Mutations in an antibody Fv against a blue copper domain protein

The target is a blue (type 1) copper domain-containing protein from a Gammaproteobacteria bacterium.

Target sequence: MKKTTQLLGIFLGAVWLNLAAAGNDVVNVEELDIEYAPDAITLQLGQTLHLVNKDPFFHNSRISVLKADGSEGTVVMKAKKELPNDETDFKFTKTGKYKIRCMVHDGMTAVVTVTK

Starting Fv, with heavy (HC) and light (LC) chains each numbered sequentially: VH: QVQLQQSDAELVKPGASVKISCKASGYTSKSISMHWAKQKPEQGLEWIGYIQSSLGIIKYNEKFKGKATLTADKSSSTAYMQLNSLTSEDSAVYFCKRTSFSHWGQGTTLTVSS VL: DIQMTQSPASLSVSVGETVTITCRASENINNELAWYQQKQGKSPQLLVYAASRLGDGVPSRFSGSGSGTQYSLKINSLQSEDFGSYYCQHVGPYTWTFGGGTRLEIK

Co-folded model of the target and the binder:
Amino acid sequence: MKKTTQLLGIFLGAVWLNLAAAGNDVVNVEELDIEYAPDAITLQLGQTLHLVNKDPFFHNSRISVLKADGSEGTVVMKAKKELPNDETDFKFTKTGKYKIRCMVHDGMTAVVTVTK
Amino acid sequence: QVQLQQSDAELVKPGASVKISCKASGYTSKSISMHWAKQKPEQGLEWIGYIQSSLGIIKYNEKFKGKATLTADKSSSTAYMQLNSLTSEDSAVYFCKRTSFSHWGQGTTLTVSS
Amino acid sequence: DIQMTQSPASLSVSVGETVTITCRASENINNELAWYQQKQGKSPQLLVYAASRLGDGVPSRFSGSGSGTQYSLKINSLQSEDFGSYYCQHVGPYTWTFGGGTRLEIK
């Protein structure tokens, strides 16, 4: 399994810089056993949410605003087909709470809290 | 390193039931997610069913509805398959496998003989 | 239910030959297909996932191809360790269907 070129090891002439940045710049979430792992995520504006499909079948993650009453609002990341070992990167533009939902598997969700 | 360890081979009489276990070690997910497959001697693989315990998902191949019952115990990280009303047609090797790219279990041989 | 028809059922070939095994699905499975190798008395081992992507550590002489209902596994320049059984598998969101298998024997 390989990560995409948006990550690492690639122009790595400044690896010590990239190590510190990668630890702070990217928050990893695996799609595994029909779950998001972790399924409660906190990240800051500017950080990248990195999803990796670790299941041998596809997933369809959608991200929407999570309203105070628990309902889903505006879609901020449209679902797309995520084949096994596909990677998806996403950056949030506003603080708040969001829900990740797989559109194929009922009940497969995660909550993202985005802070400054 | 997730490893799947299945229970020992079974020799049983027709009409009996058997419960085969599949214990996952090194597994940190909040759920047990396990497929089961059957392979008769010198024959192909046949899917039996799937369980994902945290979401309450249980799916069966139609051929195995009533024959197989899948359960899971998260506290012991163990999936179970019970096979009922055994006949000689149930003699086979049975495998468990996680949904991920992990290895298959080593197999459990069931022999049903009169 | 999705049916997987795999052919040939068996094949007798020599080291160094190139082999193609095929698998037909009863309906479009959108590349949700895996290939496994199984040595006698052992558990199956992943070769190909998503129809065309090689599993970790799988030699490049193996390749998968196809789309829709038609899929193939190709083995270039067979090695002695490649003899055994091969299975295709539809990997659905919850359910699996295996092809009938192909026994690859040394000529």

All structures and binding effects reported here are computed predictions, and none has been measured.

1. LC Y49R replaces a framework tyrosine that rests on target P84 and hydrogen-bonds to target N85. Compared with the starting design, the first incumbent, it is predicted to reduce affinity. The arginine only grazes N85, and HC F101 loses target K54, D55 and P56. A flexible, charged chain is probably a poor substitute for a flat ring lying against proline.

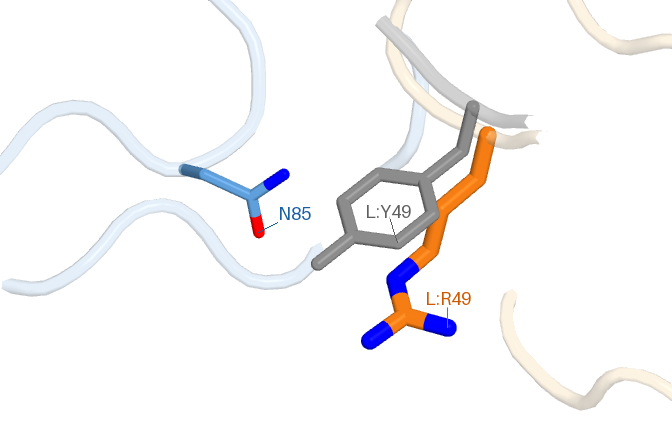
LC Y49R near target N85, with the old side chain (overlaid on the new pose) gray, the new one orange and the target blue. Each close-up shows one of several predicted models, with close polar atoms joined by dashes; the text follows the consensus of the predictions, so the two can differ.

2. HC L55G/T99I with LC R53K alters three contacts: HC L55 (CDR-H2) touches target G107, HC T99 (CDR-H3) touches target F57, and LC R53 (CDR-L2) packs against target L83, hydrogen-bonds to the P84 backbone and pairs with D86. Checked in silico, the candidate looks like a large downgrade. I99 gains contact with target D33, I34 and P56, but G55 and K53 hardly reach the target. Their losses may outweigh that gain, though the mutations are not separated here.

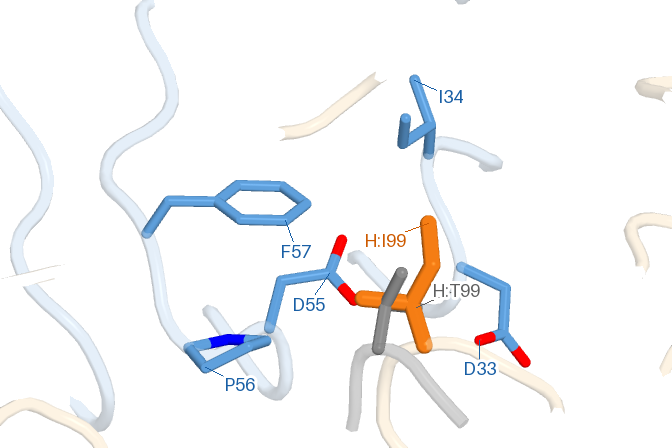
HC T99I beside target D33, I34, D55, P56 and F57.

3. LC G92V adds a side chain in CDR-L3, where glycine only brushes target F57. The predicted call is worse. Valine makes no firmer contact, and HC S100 picks up target L32. The contacts do not explain the decline; the loop may need glycine's backbone freedom.

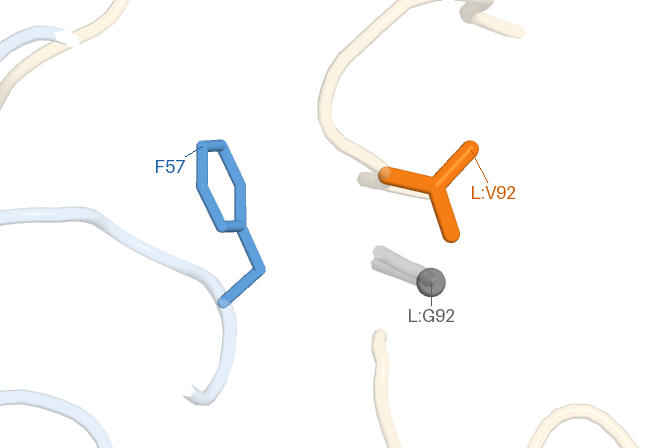
LC G92V beside target F57.

4. Consider LC Y49P, which again removes the ring on target P84 and the hydrogen bond to N85. In the model it worsens binding. Proline finds no lasting contact, the pose shifts, and losses extend to LC E32 on target F58 and HC Y27 on target D33. Both substitutions at this position suggest that the tyrosine helps seat the Fv.

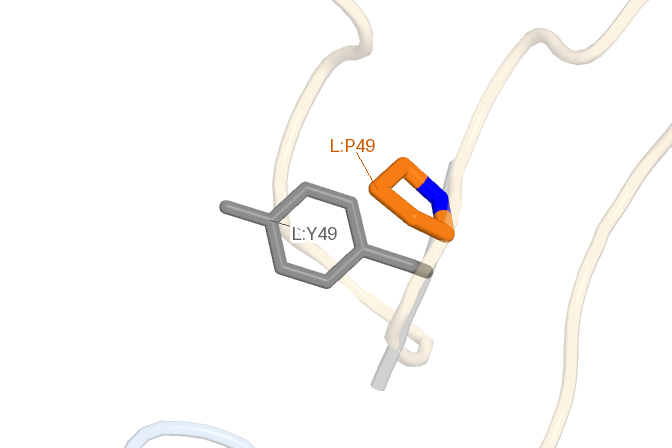
LC Y49P, with the old binder overlaid on the new pose and no target residue close enough to draw.

5. HC Y27F/S31F/R98Y changes three polar partners of the target's acidic residues. In CDR-H1, Y27 hydrogen-bonds to target D33 and the S31 backbone to target E35, while R98 in CDR-H3 forms a salt bridge with D33. With these mutations in place, the binder is predicted to underperform the incumbent. F31 lies against D33 and E35, but F27 disengages and Y98 barely reaches D33. Ring packing probably cannot replace polar bonds to these carboxylates.

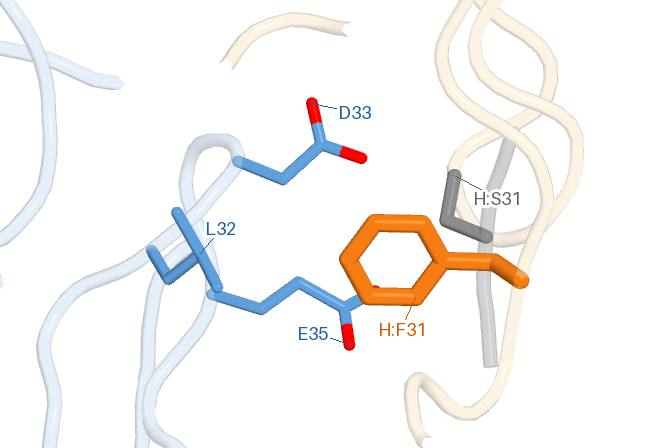
HC S31F beside target L32, D33 and E35.

6. HC T99Y with LC R53E/Y94L replaces the residues that meet target F57, the target's L83, P84 and D86, and target I34, respectively. The computed annotation is strongly affinity-reducing. No reliable pose emerges, so new contacts cannot be assigned. Placing glutamate where arginine paired with D86 is a plausible cause, but either other mutation could contribute.

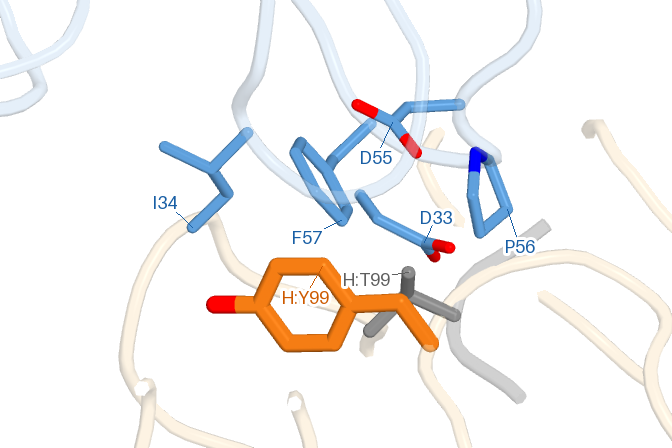
HC T99Y with target D33, I34, D55, P56 and F57.

7. HC R98K/S100R with LC A50T changes the salt bridge to target D33, a CDR-H3 serine loosely bordering target L32, D33 and K54 to P56, and a CDR-L2 alanine on target P84. Relative to the incumbent, the set is expected to lower affinity. T50 keeps P84, but K98 scarcely touches D33, and R100 packs against L32 and K54, bringing two positive charges together. The lost ion pair and the likely repulsion could each be responsible.

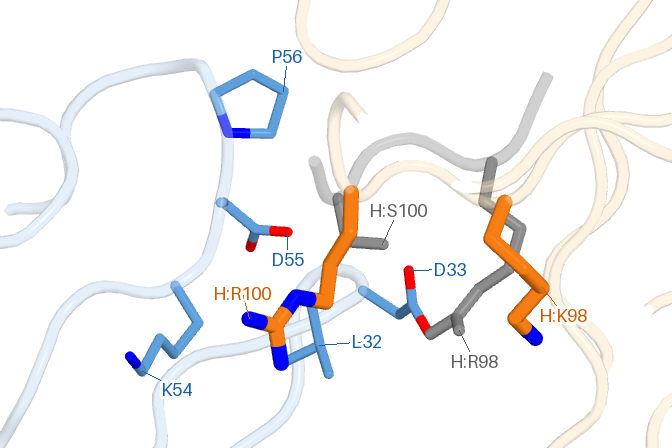
HC S100R/R98K near target L32, D33, K54, D55 and P56.

8. HC S54D with LC R53K/P93L replaces a CDR-H2 serine hydrogen-bonded to target E35, the arginine spanning target L83, P84 and D86, and a CDR-L3 proline on target H105. In silico, this looks like a downgrade. L93 retains H105, whereas D54 sets a negative charge beside E35, and K53 keeps only the bond to the P84 backbone. As in candidate 7, lysine does not reproduce an arginine's salt bridge, perhaps because it lacks the broad guanidinium group.

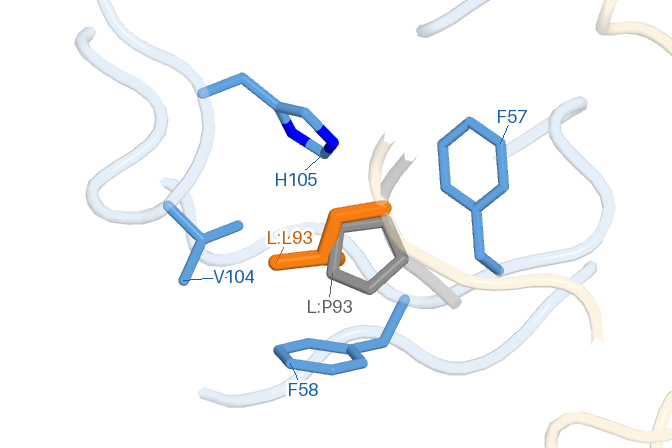
LC P93L near target F57, F58, V104 and H105.

9. HC F101N removes a CDR-H3 ring that covers target K54, D55, P56 and P84. The predicted call is no real difference, and the incumbent stays. Asparagine makes no persistent contact, while HC T99 gains P56. That may partly compensate, or the ring may contribute less than its broad footprint suggests.

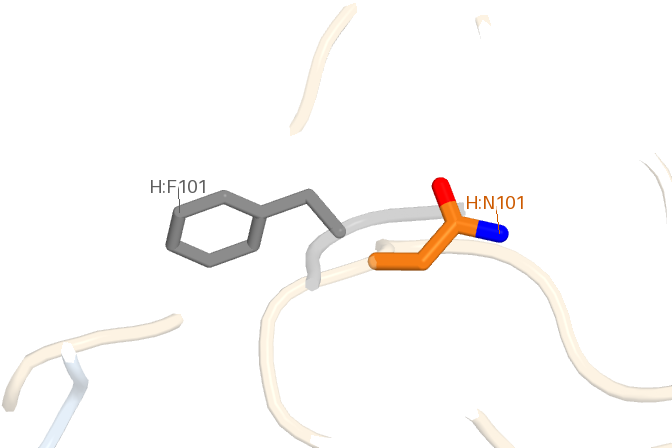
HC F101N, with the old binder overlaid on the new pose and no target residue within drawing range.

10. Consider HC L55G alone, which removes the leucine lying against target G107. It weakens modelled binding. Glycine loses touch with the target, and a new backbone hydrogen bond from HC T99 to target D33 does not make up for it. Leucine probably supplies useful nonpolar cover, so its removal may also account for part of the decline in candidate 2.

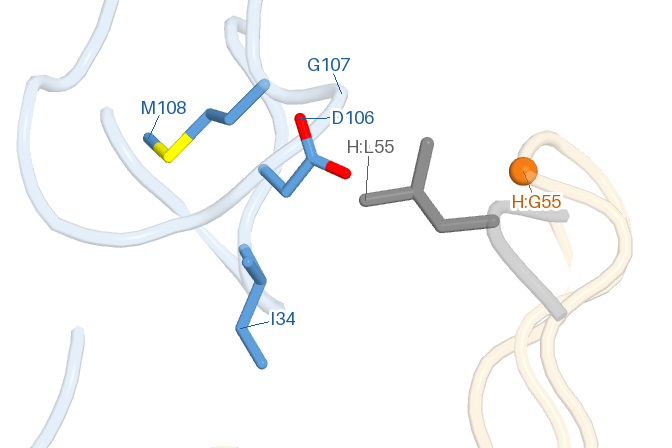
HC L55G near target I34, D106, G107 and M108.

11. HC S29N lengthens a CDR-H1 residue that hydrogen-bonds to target E35. With it in place, the binder is predicted to outperform the incumbent, and the mutation is carried forward. N29 hydrogen-bonds to both target D33 and E35 and packs against L32 and E35. HC T99 and S100 gain contact with D33 and L32, respectively, although HC S54 releases E35. The neutral amide appears to bridge two carboxylates where serine reached only one.

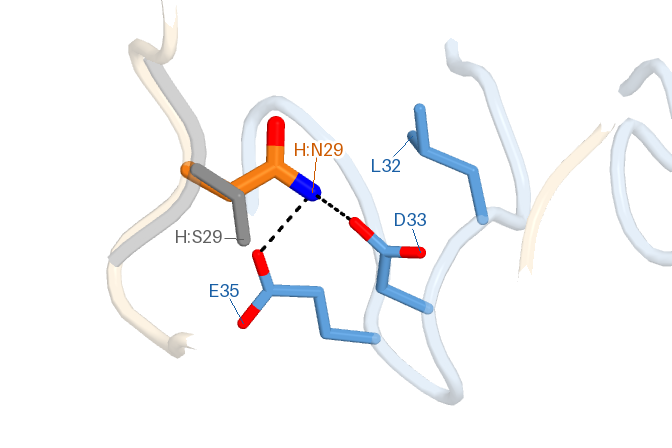
HC S29N beside target L32, D33 and E35.

12. HC N29D/L55F with LC G92I changes that bridging asparagine, the leucine now touching target I34 and G107, and the glycine near target F57. The predicted annotation is strongly affinity-reducing. D29 makes no stable contact, F55 keeps only G107, and I92 still just skims F57. Other HC residues form hydrogen bonds to E35 without rescuing the candidate. Repulsion of D29 by target D33 and E35 is likely, though positions 55 and 92 have each proved sensitive alone.

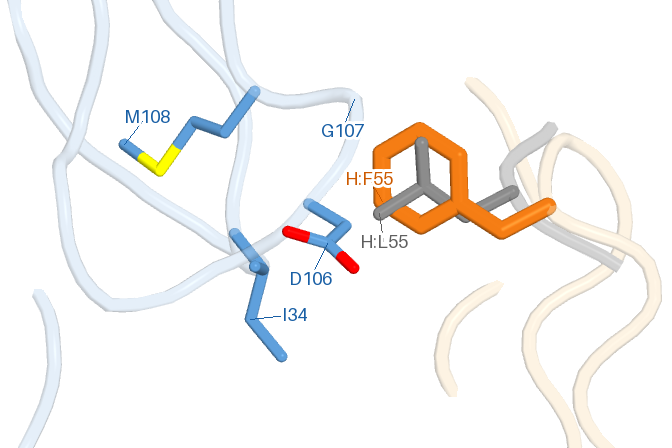
HC L55F near target I34, D106, G107 and M108.

13. HC Y27D replaces the tyrosine hydrogen-bonded to target D33. Against the incumbent, it is predicted to reduce affinity. Aspartate does not engage the target, and HC N29, K30 and R98 lose packing against target E35, D39 and D33, respectively. A short acidic side chain probably both falls short of this acidic surface and is repelled by it.

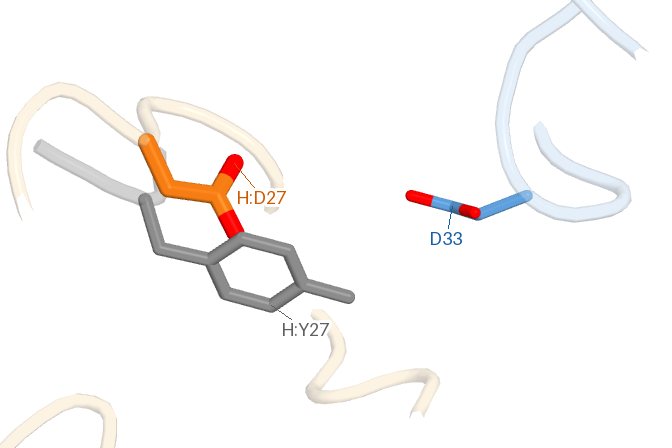
HC Y27D near target D33.

14. HC Q52L replaces a CDR-H2 glutamine that hydrogen-bonds to the backbone of target D33. Checked in silico, it looks like a downgrade. Leucine packs against target I34, but its side chain cannot form hydrogen bonds. HC Y27 also loses its bond to D33, and the CDR-H1 contacts with target E35 rearrange. The polar link to the backbone seems more valuable than the added nonpolar contact.

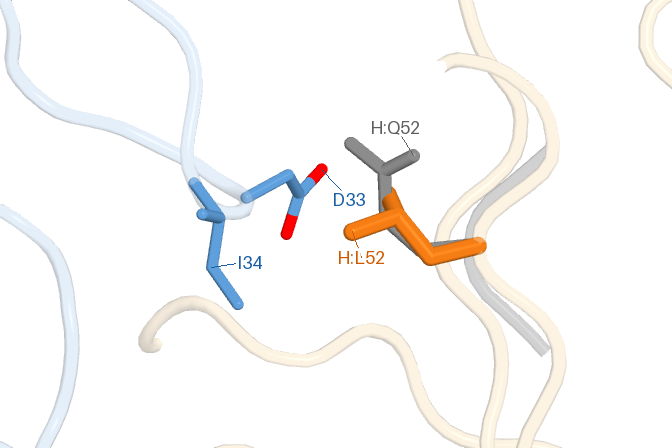
HC Q52L beside target D33 and I34.

15. HC K30R/S31V with LC V91P changes two CDR-H1 residues whose backbones hydrogen-bond to target E35, with K30 also forming a salt bridge to target D39, and a CDR-L3 valine on target P56. The predicted call is better, and the candidate becomes the incumbent. V31 packs against E35 and P91 keeps P56, but R30 only brushes target L32 and A37, and HC Y27 and N29 lose their bonds to D33. These contacts do not explain the gain. Proline may stiffen CDR-L3 favorably, but no mutation was tested alone.

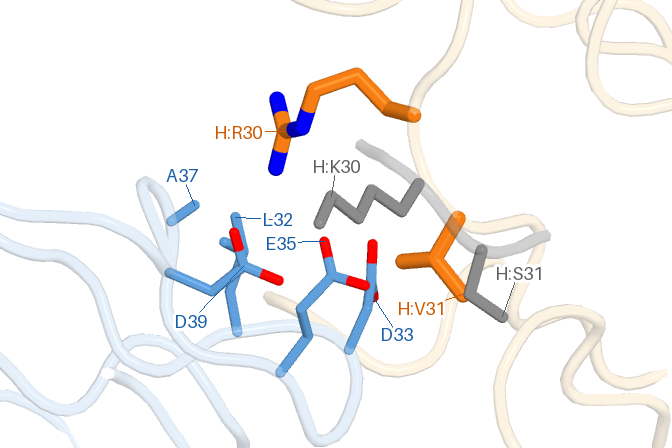
HC K30R/S31V near target L32, D33, E35, A37 and D39.

The best design overall carries HC S29N/K30R/S31V and LC V91P. Its interface is modelled with confidence, and it is predicted to bind far better than the starting design.

Final sequence: VH: QVQLQQSDAELVKPGASVKISCKASGYTNRVISMHWAKQKPEQGLEWIGYIQSSLGIIKYNEKFKGKATLTADKSSSTAYMQLNSLTSEDSAVYFCKRTSFSHWGQGTTLTVSS VL: DIQMTQSPASLSVSVGETVTITCRASENINNELAWYQQKQGKSPQLLVYAASRLGDGVPSRFSGSGSGTQYSLKINSLQSEDFGSYYCQHPGPYTWTFGGGTRLEIK

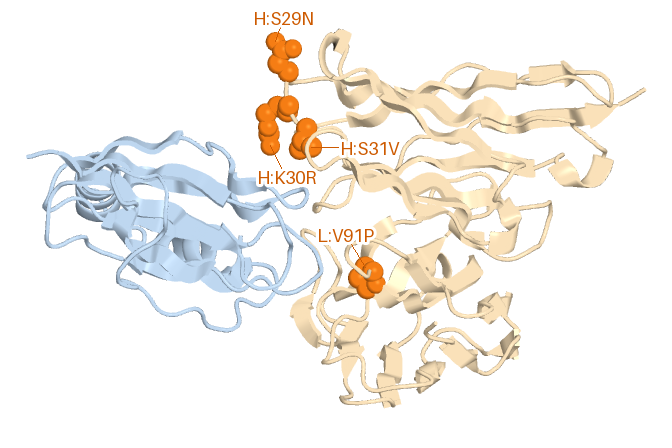
The whole final complex, with the target pale blue, the binder pale orange and side chains that differ from the start as orange spheres.

The predictions favor neutral polar or positive partners around target D33. In the final model, HC R98 forms the salt bridge, HC S100 adds hydrogen bonds, and the amide of HC Q52 binds the D33 and I34 backbone. Asparagine at HC 29 is the only mutation that helps in isolation, although its bond to D33 does not persist in the final design. Nonpolar side chains suit the neighboring surface, with HC L55 on target I34 and G107, LC Y94 on I34, and LC P91 and P93 on target P56, F57 and H105. Around target P84, the models favor tyrosine at LC 49, which also bonds to N85, and arginine at LC 53, which reaches D86. The ring of HC F101 and the HC K30 salt bridge appear dispensable.

The predictions argue against acidic residues facing target D33, E35 or D86, a positive charge beside target K54, and lysine in place of HC R98 or LC R53, although most of this evidence comes from combined mutations. Single mutations more directly disfavor removing LC Y49 or HC L55, placing aspartate at HC 27, making HC Q52 nonpolar, or putting a branched side chain at LC G92.